Side-chain changes in a minibinder against a PucR family regulator

The starting design is an 89-residue minibinder that rests its second and third helices against strands and loops of a PucR family transcriptional regulator from Streptomycetaceae. All structures and binding effects described here are computed predictions, not experimental measurements.

Target sequence: MLNPLDAPAAVEAAAEPLEDLLDDINHVVSVQLYPVVAVAASGRDDIGKLAQAVLDAGYWRDQFASVLSVLEPARSWREVVHRAATESGLMPWYQFVERTPDQIRHAGELAYGIADLIESHLGPVRTAAEVAIILANPGALWTRQLLLVSDEWATVLHLRVDH

Starting binder sequence: MSLKIKVKDFPDEEMLEIFEEATGDIYVADHWLQLMMWAVEQARREGKSPEEVAQAGMDAVYKAMDVWEAKEEAKNGTSSFRRFFYRLR

Predicted complex (target, then binder):
Amino acid sequence: MLNPLDAPAAVEAAAEPLEDLLDDINHVVSVQLYPVVAVAASGRDDIGKLAQAVLDAGYWRDQFASVLSVLEPARSWREVVHRAATESGLMPWYQFVERTPDQIRHAGELAYGIADLIESHLGPVRTAAEVAIILANPGALWTRQLLLVSDEWATVLHLRVDH
Amino acid sequence: MSLKIKVKDFPDEEMLEIFEEATGDIYVADHWLQLMMWAVEQARREGKSPEEVAQAGMDAVYKAMDVWEAKEEAKNGTSSFRRFFYRLR
């Protein structure tokens, strides 16, 4: 298992080719991982508090951010990431510009690669939840955020579309 | 998944205009609208009454106001934003 504290930098690097691919087809997408926090610091039994602890660690972007709610996703977290890259993107009310099958396949491979990379650093994800986050400075971001919790570590995967 | 269909279920233009006028920022206004719709959908999934659903949406907006006010207080020292918003109701 790789060092969990390196996961955000590793995801940032792995996300570049996905972001470039999606930007080239007229979608601006960013994929970022919040700083990783230890589960013991916040307790596993209150995943809302754990999500807030992760947000608090993300100081440069999320000053004053607050968790509104958490929900179990309707599908596996890996599929949420994959579908964000391959289908409607992060803004489900937009129609994507037509993409070639090769572009869709490549985006999907990169998305699964990011998911695999997260688990290589944190260990298997045991609990995933979609998080609604209140931001003081949202900018143009239309987002999905996934709280990802392994045996020892928690983080938030932030999937964004800029316009 | 609830965000996929929400924008068309509400009088988006009216709420967006109210939020934008109150904050001076279309991106904050859009964000508050998304949070309101998220809370509404969550309350509906829990089987709450129409009155409870509406209140859940507004409670999400009130929490977003707290976050906005904290930022405005840090930036400007004092905030009267909530009183202004309530006068628009």
């Amino acid at each position: 298992m790789l060092n969990p504290l390196d996961a955000p930098a590793a995801v940032e690097a792995a996300a570049e080719p996905l972001e470039d691919l999606l930007d080239d087809i007229n979608h601006v997408v960013s994929v970022q991982l919040y700083p990783v926090v230890a589960v013991a610091a916040s307790g596993r039994d209150d995943i809302g508090k754990l999500a807030q602890a992760v947000l608090d660690a993300g100081y440069w972007r999320d000053q004053f951010a607050s968790v509104l709610s958490v929900l179990e996703p309707a599908r596996s977290w890996r599929e949420v990431v994959h579908r964000a890259a391959t289908e409607s993107g992060l803004m489900p009310w937009y129609q994507f510009v037509e993409r070639t099958p090769d572009q869709i396949r490549h985006a999907g491979e990169l998305a699964y690669g990011i998911a695999d990379l997260i688990e290589s650093h944190l260990g298997p994800v045991r609990t995933a939840a979609e998080v609604a986050i209140i931001l003081a400075n949202p900018g143009a971001l239309w987002t999905r955020q996934l709280l990802l919790v392994s045996d020892e570590w928690a983080t938030v995967l932030h999937l964004r579309v800029d316009h | 998944m609830s965000l996929k269909i929400k924008v068309k279920d509400f009088p988006d233009e009216e709420m967006l205009e109210i939020f934008e006028e109150a904050t001076g920022d279309i991106y904050v206004a859009d964000h508050w609208l998304q949070l309101m719709m998220w809370a509404v959908e969550q309350a509906r999934r829990e089987g709450k009454s129409p009155e409870e659903v509406a209140q859940a949406g507004m409670d999400a907006v009130y929490k977003a106001m707290d976050v906005w006010e904290a930022k405005e207080e840090a930036k400007n020292g004092t905030s009267s934003f909530r009183r202004f918003f309530y006068r628009l109701r």

On binder helix 2, Y27 and V28 cover the target's P138–A140 loop, and H31 hydrogen-bonds to the backbone of target I133 and L135. Binder L35 lies on target L68 and I134, and binder W38 on target L71 and A132. From helix 3, A60 meets target L68, while V67, A70, K71 and A74 gather around target F64. Changes always refer to the binder, and each step is built on and compared with the best design so far.

1. I5Y/K71S. Loop residue I5 has no stable target contact, and K71 lies against target F64 and A136. The variant is predicted to bind more tightly, and both changes are carried forward. Y5 reaches target W93, while S71 keeps F64 but gives up A136, and binder V28 loosens from target P138. The new aromatic pairing may explain the gain, though the serine could also contribute.

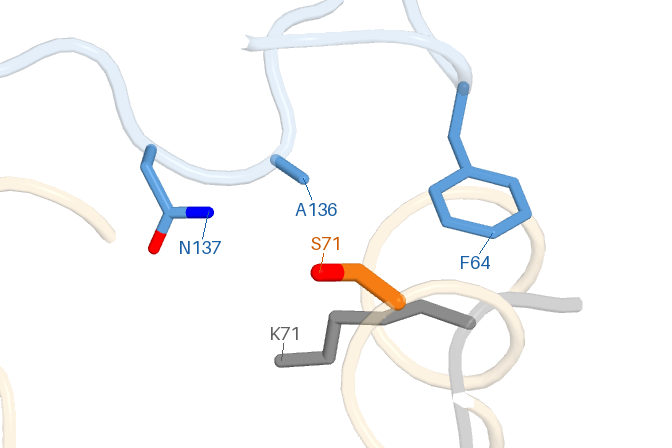
K71S beside target F64, A136 and N137, with the old side chain gray, the new one orange and target residues blue. Only one of the repeated predictions is pictured each time, with dashes for its possible hydrogen bonds; some don't hold up in repeat predictions, and the text doesn't count them.

2. V28M/A64I. V28 in helix 2 grazes target A136 and P138, and A64 in helix 3 grazes target I134. This pair ranks far worse. Both larger side chains make fuller contact with those same residues, but the binder shifts. Its Y5 gains target P92 and its Q42 hydrogen-bonds to target S69, while V67 loses target A136 and A74 loses target F64. Added bulk may lever helix 3 out of place.

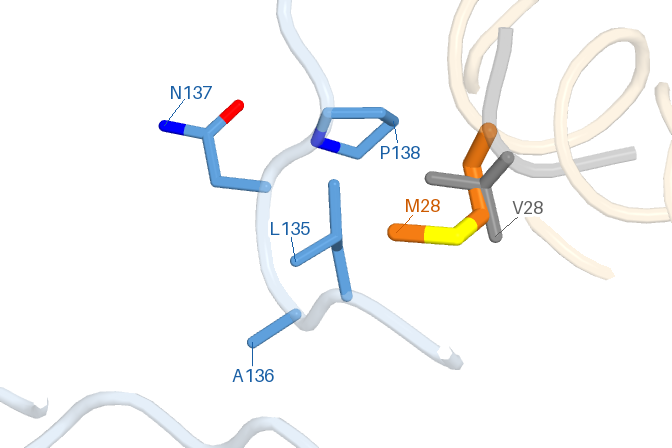
V28M with target residues L135 through P138.

3. L35F/A64K. L35 sits on target L68 and I134, with A64 at the edge of I134. The predicted effect is strongly negative, and no reliable binding pose emerges. A rigid ring could crowd this hydrophobic patch, and a lysine would bring charge next to it.

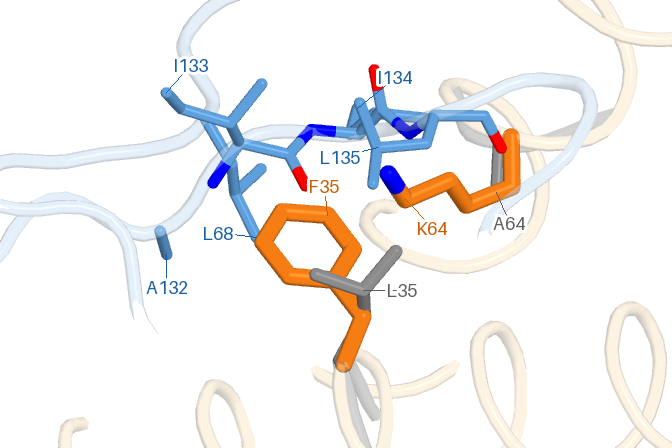
L35F/A64K overlaid on the earlier pose, near target L68 and A132 through L135.

4. F10L/V28A. Loop residue F10 has no lasting target contact, and V28 brushes target A136 and P138. The variant underperforms in silico. L10 also stays clear of the target, and A28 only skims P138. These small differences do not clearly explain the result.

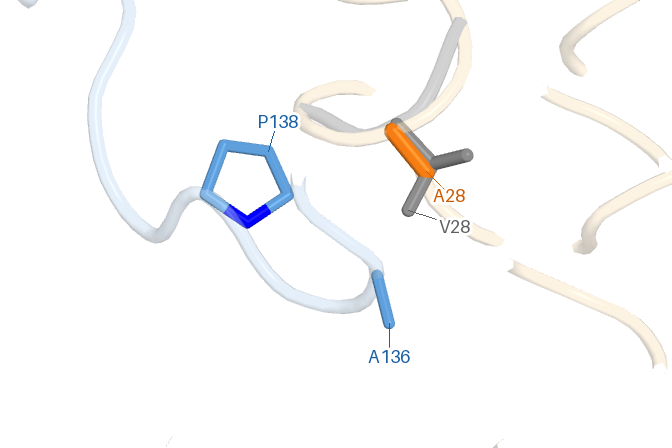
V28A near target A136 and P138.

5. L35F/K63M. L35 rests on target L68 and I134, which K63 in helix 3 touches only lightly. Binding is predicted to be much weaker, with no dependable placement of the binder. L35F is shared with step 3, which casts suspicion on the ring without clearing the methionine.

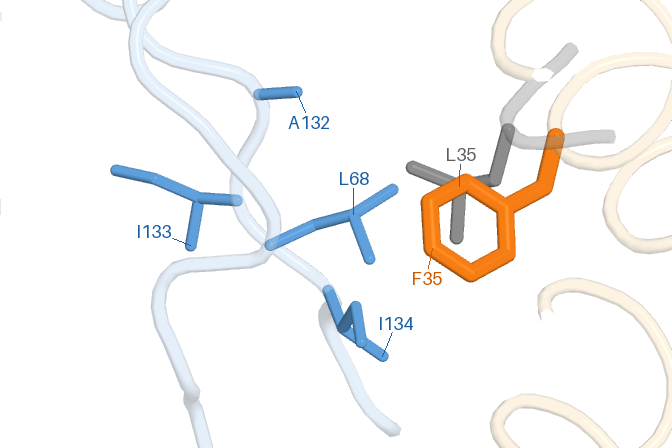
L35F overlaid on the earlier pose, with target L68, A132, I133 and I134.

6. K63L/V67L. K63 borders target L68 and I134, and V67, a turn further along helix 3, nestles among target F64, I134 and A136. Together the changes are expected to hurt badly. The pose becomes uncertain, so new contacts cannot be assigned. Leucine may be too long for the space that valine fills.

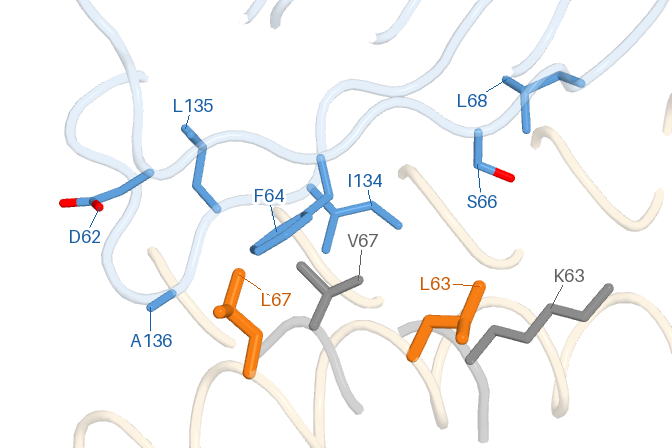
K63L/V67L facing target F64, L68, I134 and A136.

7. H31Y/S71G. H31 hydrogen-bonds to the backbone of target L135 and lies against L135 and P138, while S71 touches target F64. The result ranks far worse and lacks a credible pose. Tyrosine probably cannot reproduce the hydrogen-bond geometry of histidine, and glycine tends to destabilize helices, so either could be responsible.

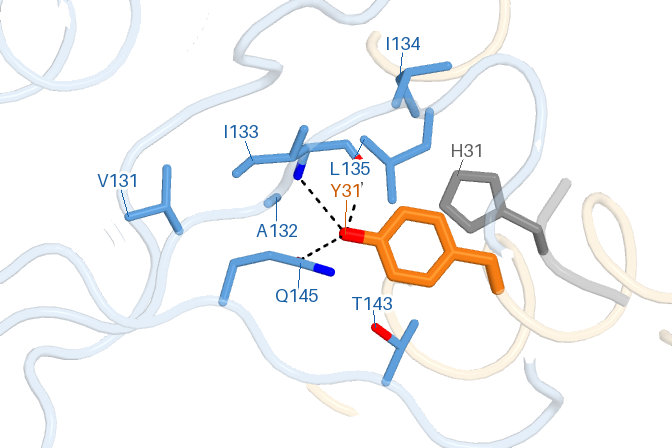
H31Y near target V131 through L135, T143 and Q145.

8. L35Y/R45L. L35 covers target L68 and I134, and R45, late in helix 2, just reaches target E72. The variant underperforms by a wide margin in silico, and its position on the target is unresolved. Tyrosine adds bulk and a hydroxyl at a nonpolar site, while leucine removes a positive charge near a glutamate.

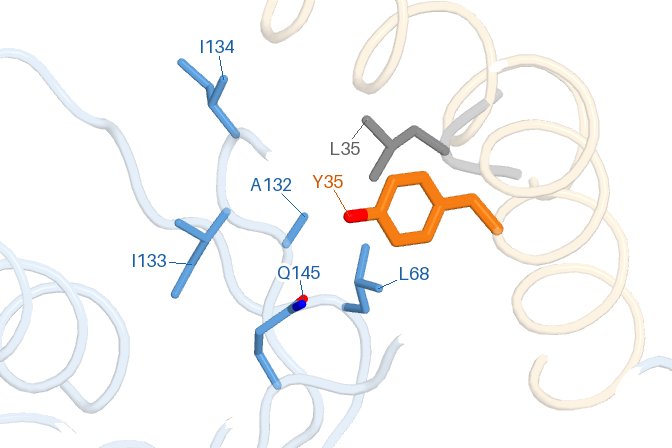
L35Y with target L68, A132, I133, I134 and Q145.

9. Q34N/Q42F. In the best design so far, Q34 hydrogen-bonds to the backbone of target L141, and Q42, also in helix 2, has no persistent partner. The predicted effect is negative. The pose moves, N34 only grazes L141, and F42 finds no stable contact. Asparagine, one carbon shorter than glutamine, may fall short of the backbone.

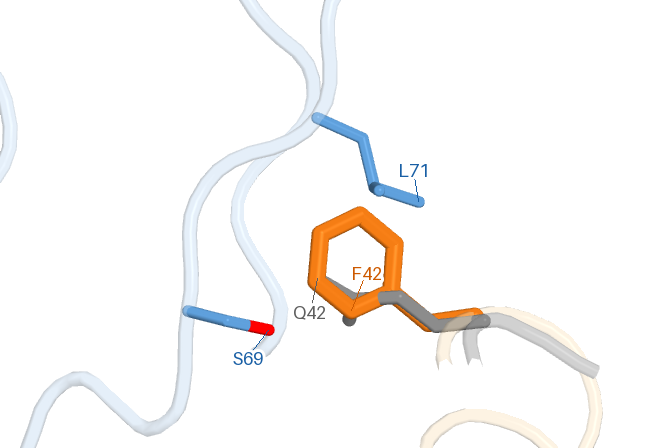
Q42F near target S69 and L71.

10. H31F/Q42W. H31 meets target L135 and P138 and bonds to the L135 backbone, whereas Q42 holds no regular contact. Much weaker binding is predicted, without a trustworthy pose. The phenylalanine side chain cannot make the hydrogen bond. Together with step 7, this suggests that a ring alone is not enough at position 31, although neither step isolates it.

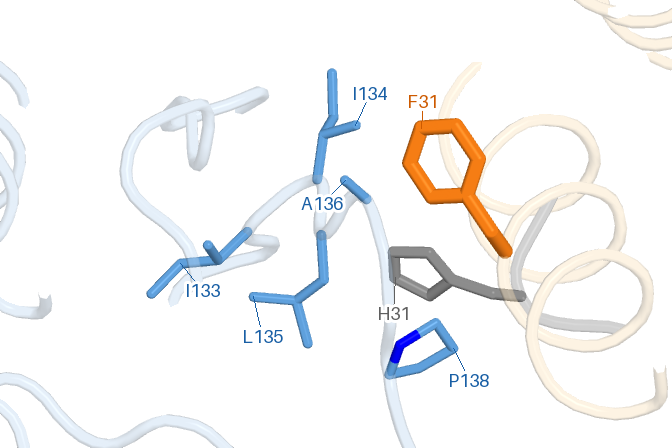
H31F overlaid on the earlier pose, with target I133 through A136 and P138.

11. D30V/K63Y. D30 in helix 2 lies against target L141, and K63 skirts target L68 and I134. These changes are expected to hurt considerably, and no clear pose is found. Valine suits a helix poorly and tyrosine may crowd position 63, but there are no reliable contacts to decide between these readings.

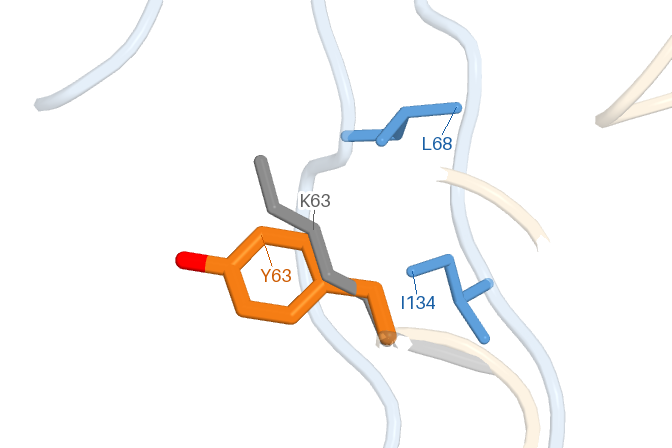
K63Y overlaid on the earlier pose, beside target L68 and I134.

12. W38L/S71G. W38 in helix 2 spans target L71 and A132, and binder S71 touches target F64. The variant ranks far worse. In a shifted pose, L38 moves onto target L68 and G71 has no steady partner. Binder V28 regains target P138, but L35 and A60 lose target L68, and A70 loses target F64. The broad tryptophan ring may hold the helices in register, though the glycine could share the blame.

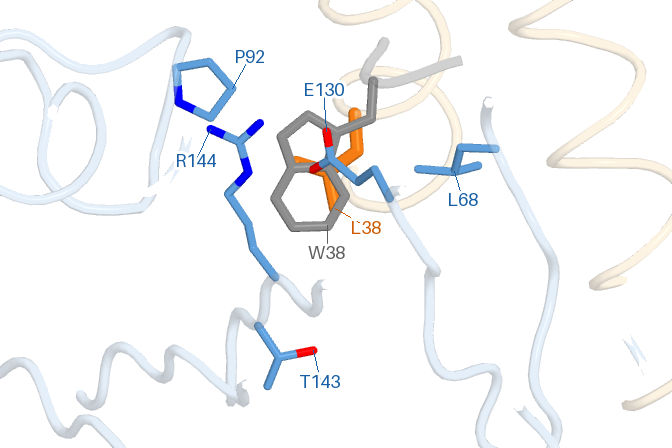
W38L with the old binder overlaid on the new pose, near target L68, P92, E130, T143 and R144.

13. Q42L/A64L. Q42 has no fixed target partner, and A64 lightly touches target I134. The predicted effect is strongly negative, leaving the pose in doubt. As in steps 2 and 3, position 64 has been enlarged, which suggests little spare room there. Losing the polar group at 42 may matter too.

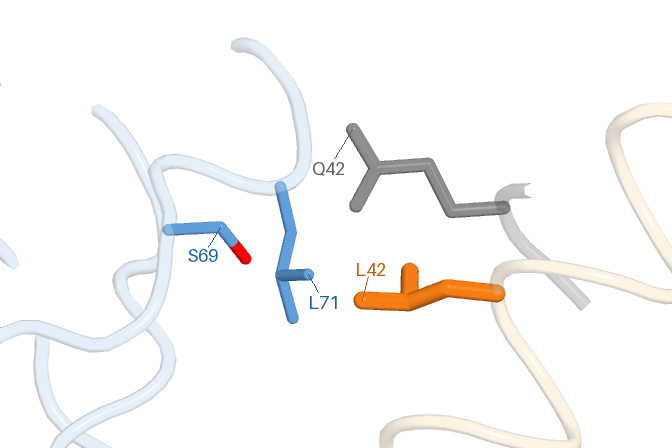
Q42L overlaid on the earlier pose, near target S69 and L71.

14. F10Y/L35F. F10 makes no consistent target contact, while L35 sits against target L68 and I134. The design is predicted to bind far more weakly and has no convincing pose. Since F10Y only adds a hydroxyl in a loop, L35F is the likelier cause, in keeping with every other variant carrying a ring at 35.

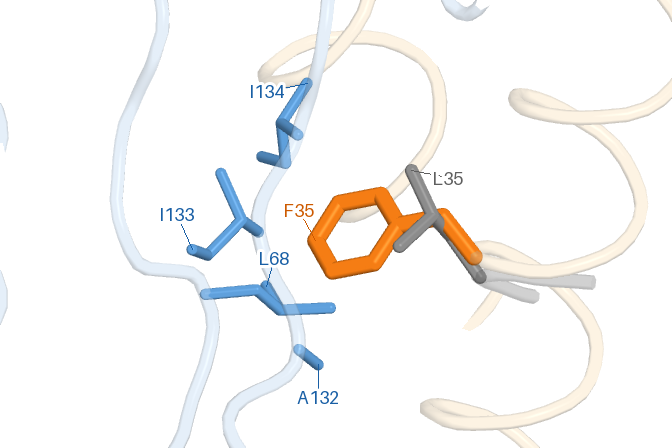
L35F overlaid on the earlier pose, facing target L68 and A132 through I134.

15. D30F/K63Q. D30 rests on target L141, and K63 sits at the fringe of target L68 and I134. This pair outperforms the best design so far in silico, and both changes are kept. F30 contacts target W93 as well as L141, while Q63 remains peripheral. Binder H31 gains target I134, and Q34 now lies on target W142 and hydrogen-bonds to the T143 backbone. Replacing a carboxylate with a ring that reaches both hydrophobic residues plausibly helps, although the contribution of Q63 is not separated.

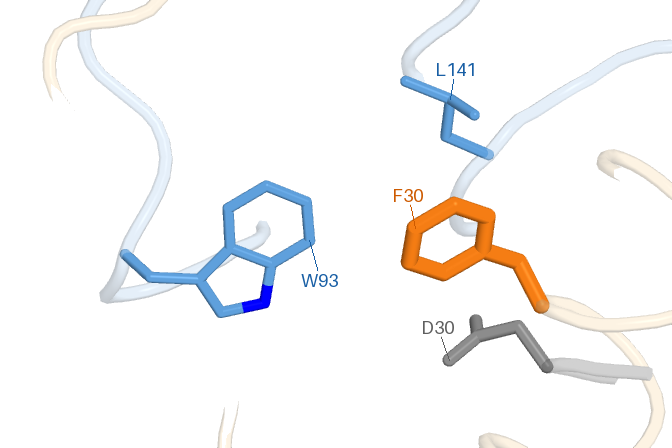
D30F with target W93 and L141.

16. L3A/Q34R. Loop residue L3 has no sustained target contact, and Q34 touches target W142 and bonds to the T143 backbone. The variant ranks worse. A3 stays off the target. R34 keeps the backbone bond and adds another to T143, but loses W142 and brings its positive charge close to target R144. Binder W38 gains target E130 and V131, while H31 loses target I134. Charge repulsion and lost packing may outweigh the additions.

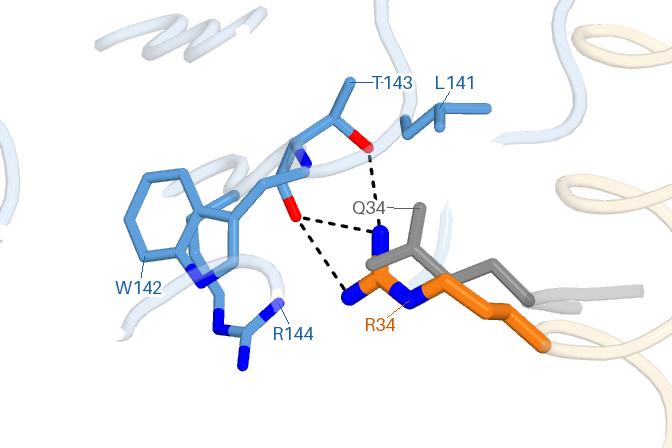
Q34R with target L141, W142, T143 and R144.

The best design overall comes from step 15 and carries I5Y/D30F/K63Q/K71S. It ranks far better than the start, and its interface is predicted with confidence. In the final model, binder F10 joins Y5 and F30 on target W93. Binder Q42 hydrogen-bonds to target S69 and the V70 backbone, R45 forms a salt bridge with target E72, and S71 hydrogen-bonds to target N137.

Final binder sequence: MSLKYKVKDFPDEEMLEIFEEATGDIYVAFHWLQLMMWAVEQARREGKSPEEVAQAGMDAVYQAMDVWEASEEAKNGTSSFRRFFYRLR

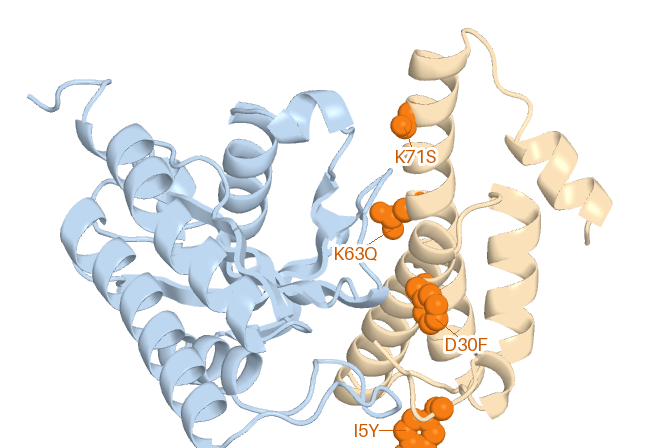
The final complex, with the target pale blue, the binder pale orange and side chains that differ from the start shown as orange spheres.

For this target, the predictions favor a closely fitted hydrophobic center on the binder: leucine at 35 and valine at 67 around target I134, tryptophan at 38 over target L71 and A132, and small residues at 60 and 64. Histidine at 31 and glutamine at 34 supply hydrogen bonds to the target backbone. Added aromatic bulk is favored at the rim, where binder positions 5 and 30 reach target W93. Binder positions 42, 45, 63 and 71 fare best as polar residues.

The predictions disfavor rings at 35, larger side chains at 64, replacing H31, shrinking W38, glycine at 71, nonpolar substitutions at 42 or 63, and positive charge near target R144. Because every step pairs two changes, these preferences are inferred and are firmest where a pattern recurs. Extra contacts alone do not ensure better predicted binding, particularly when the binder shifts to make them.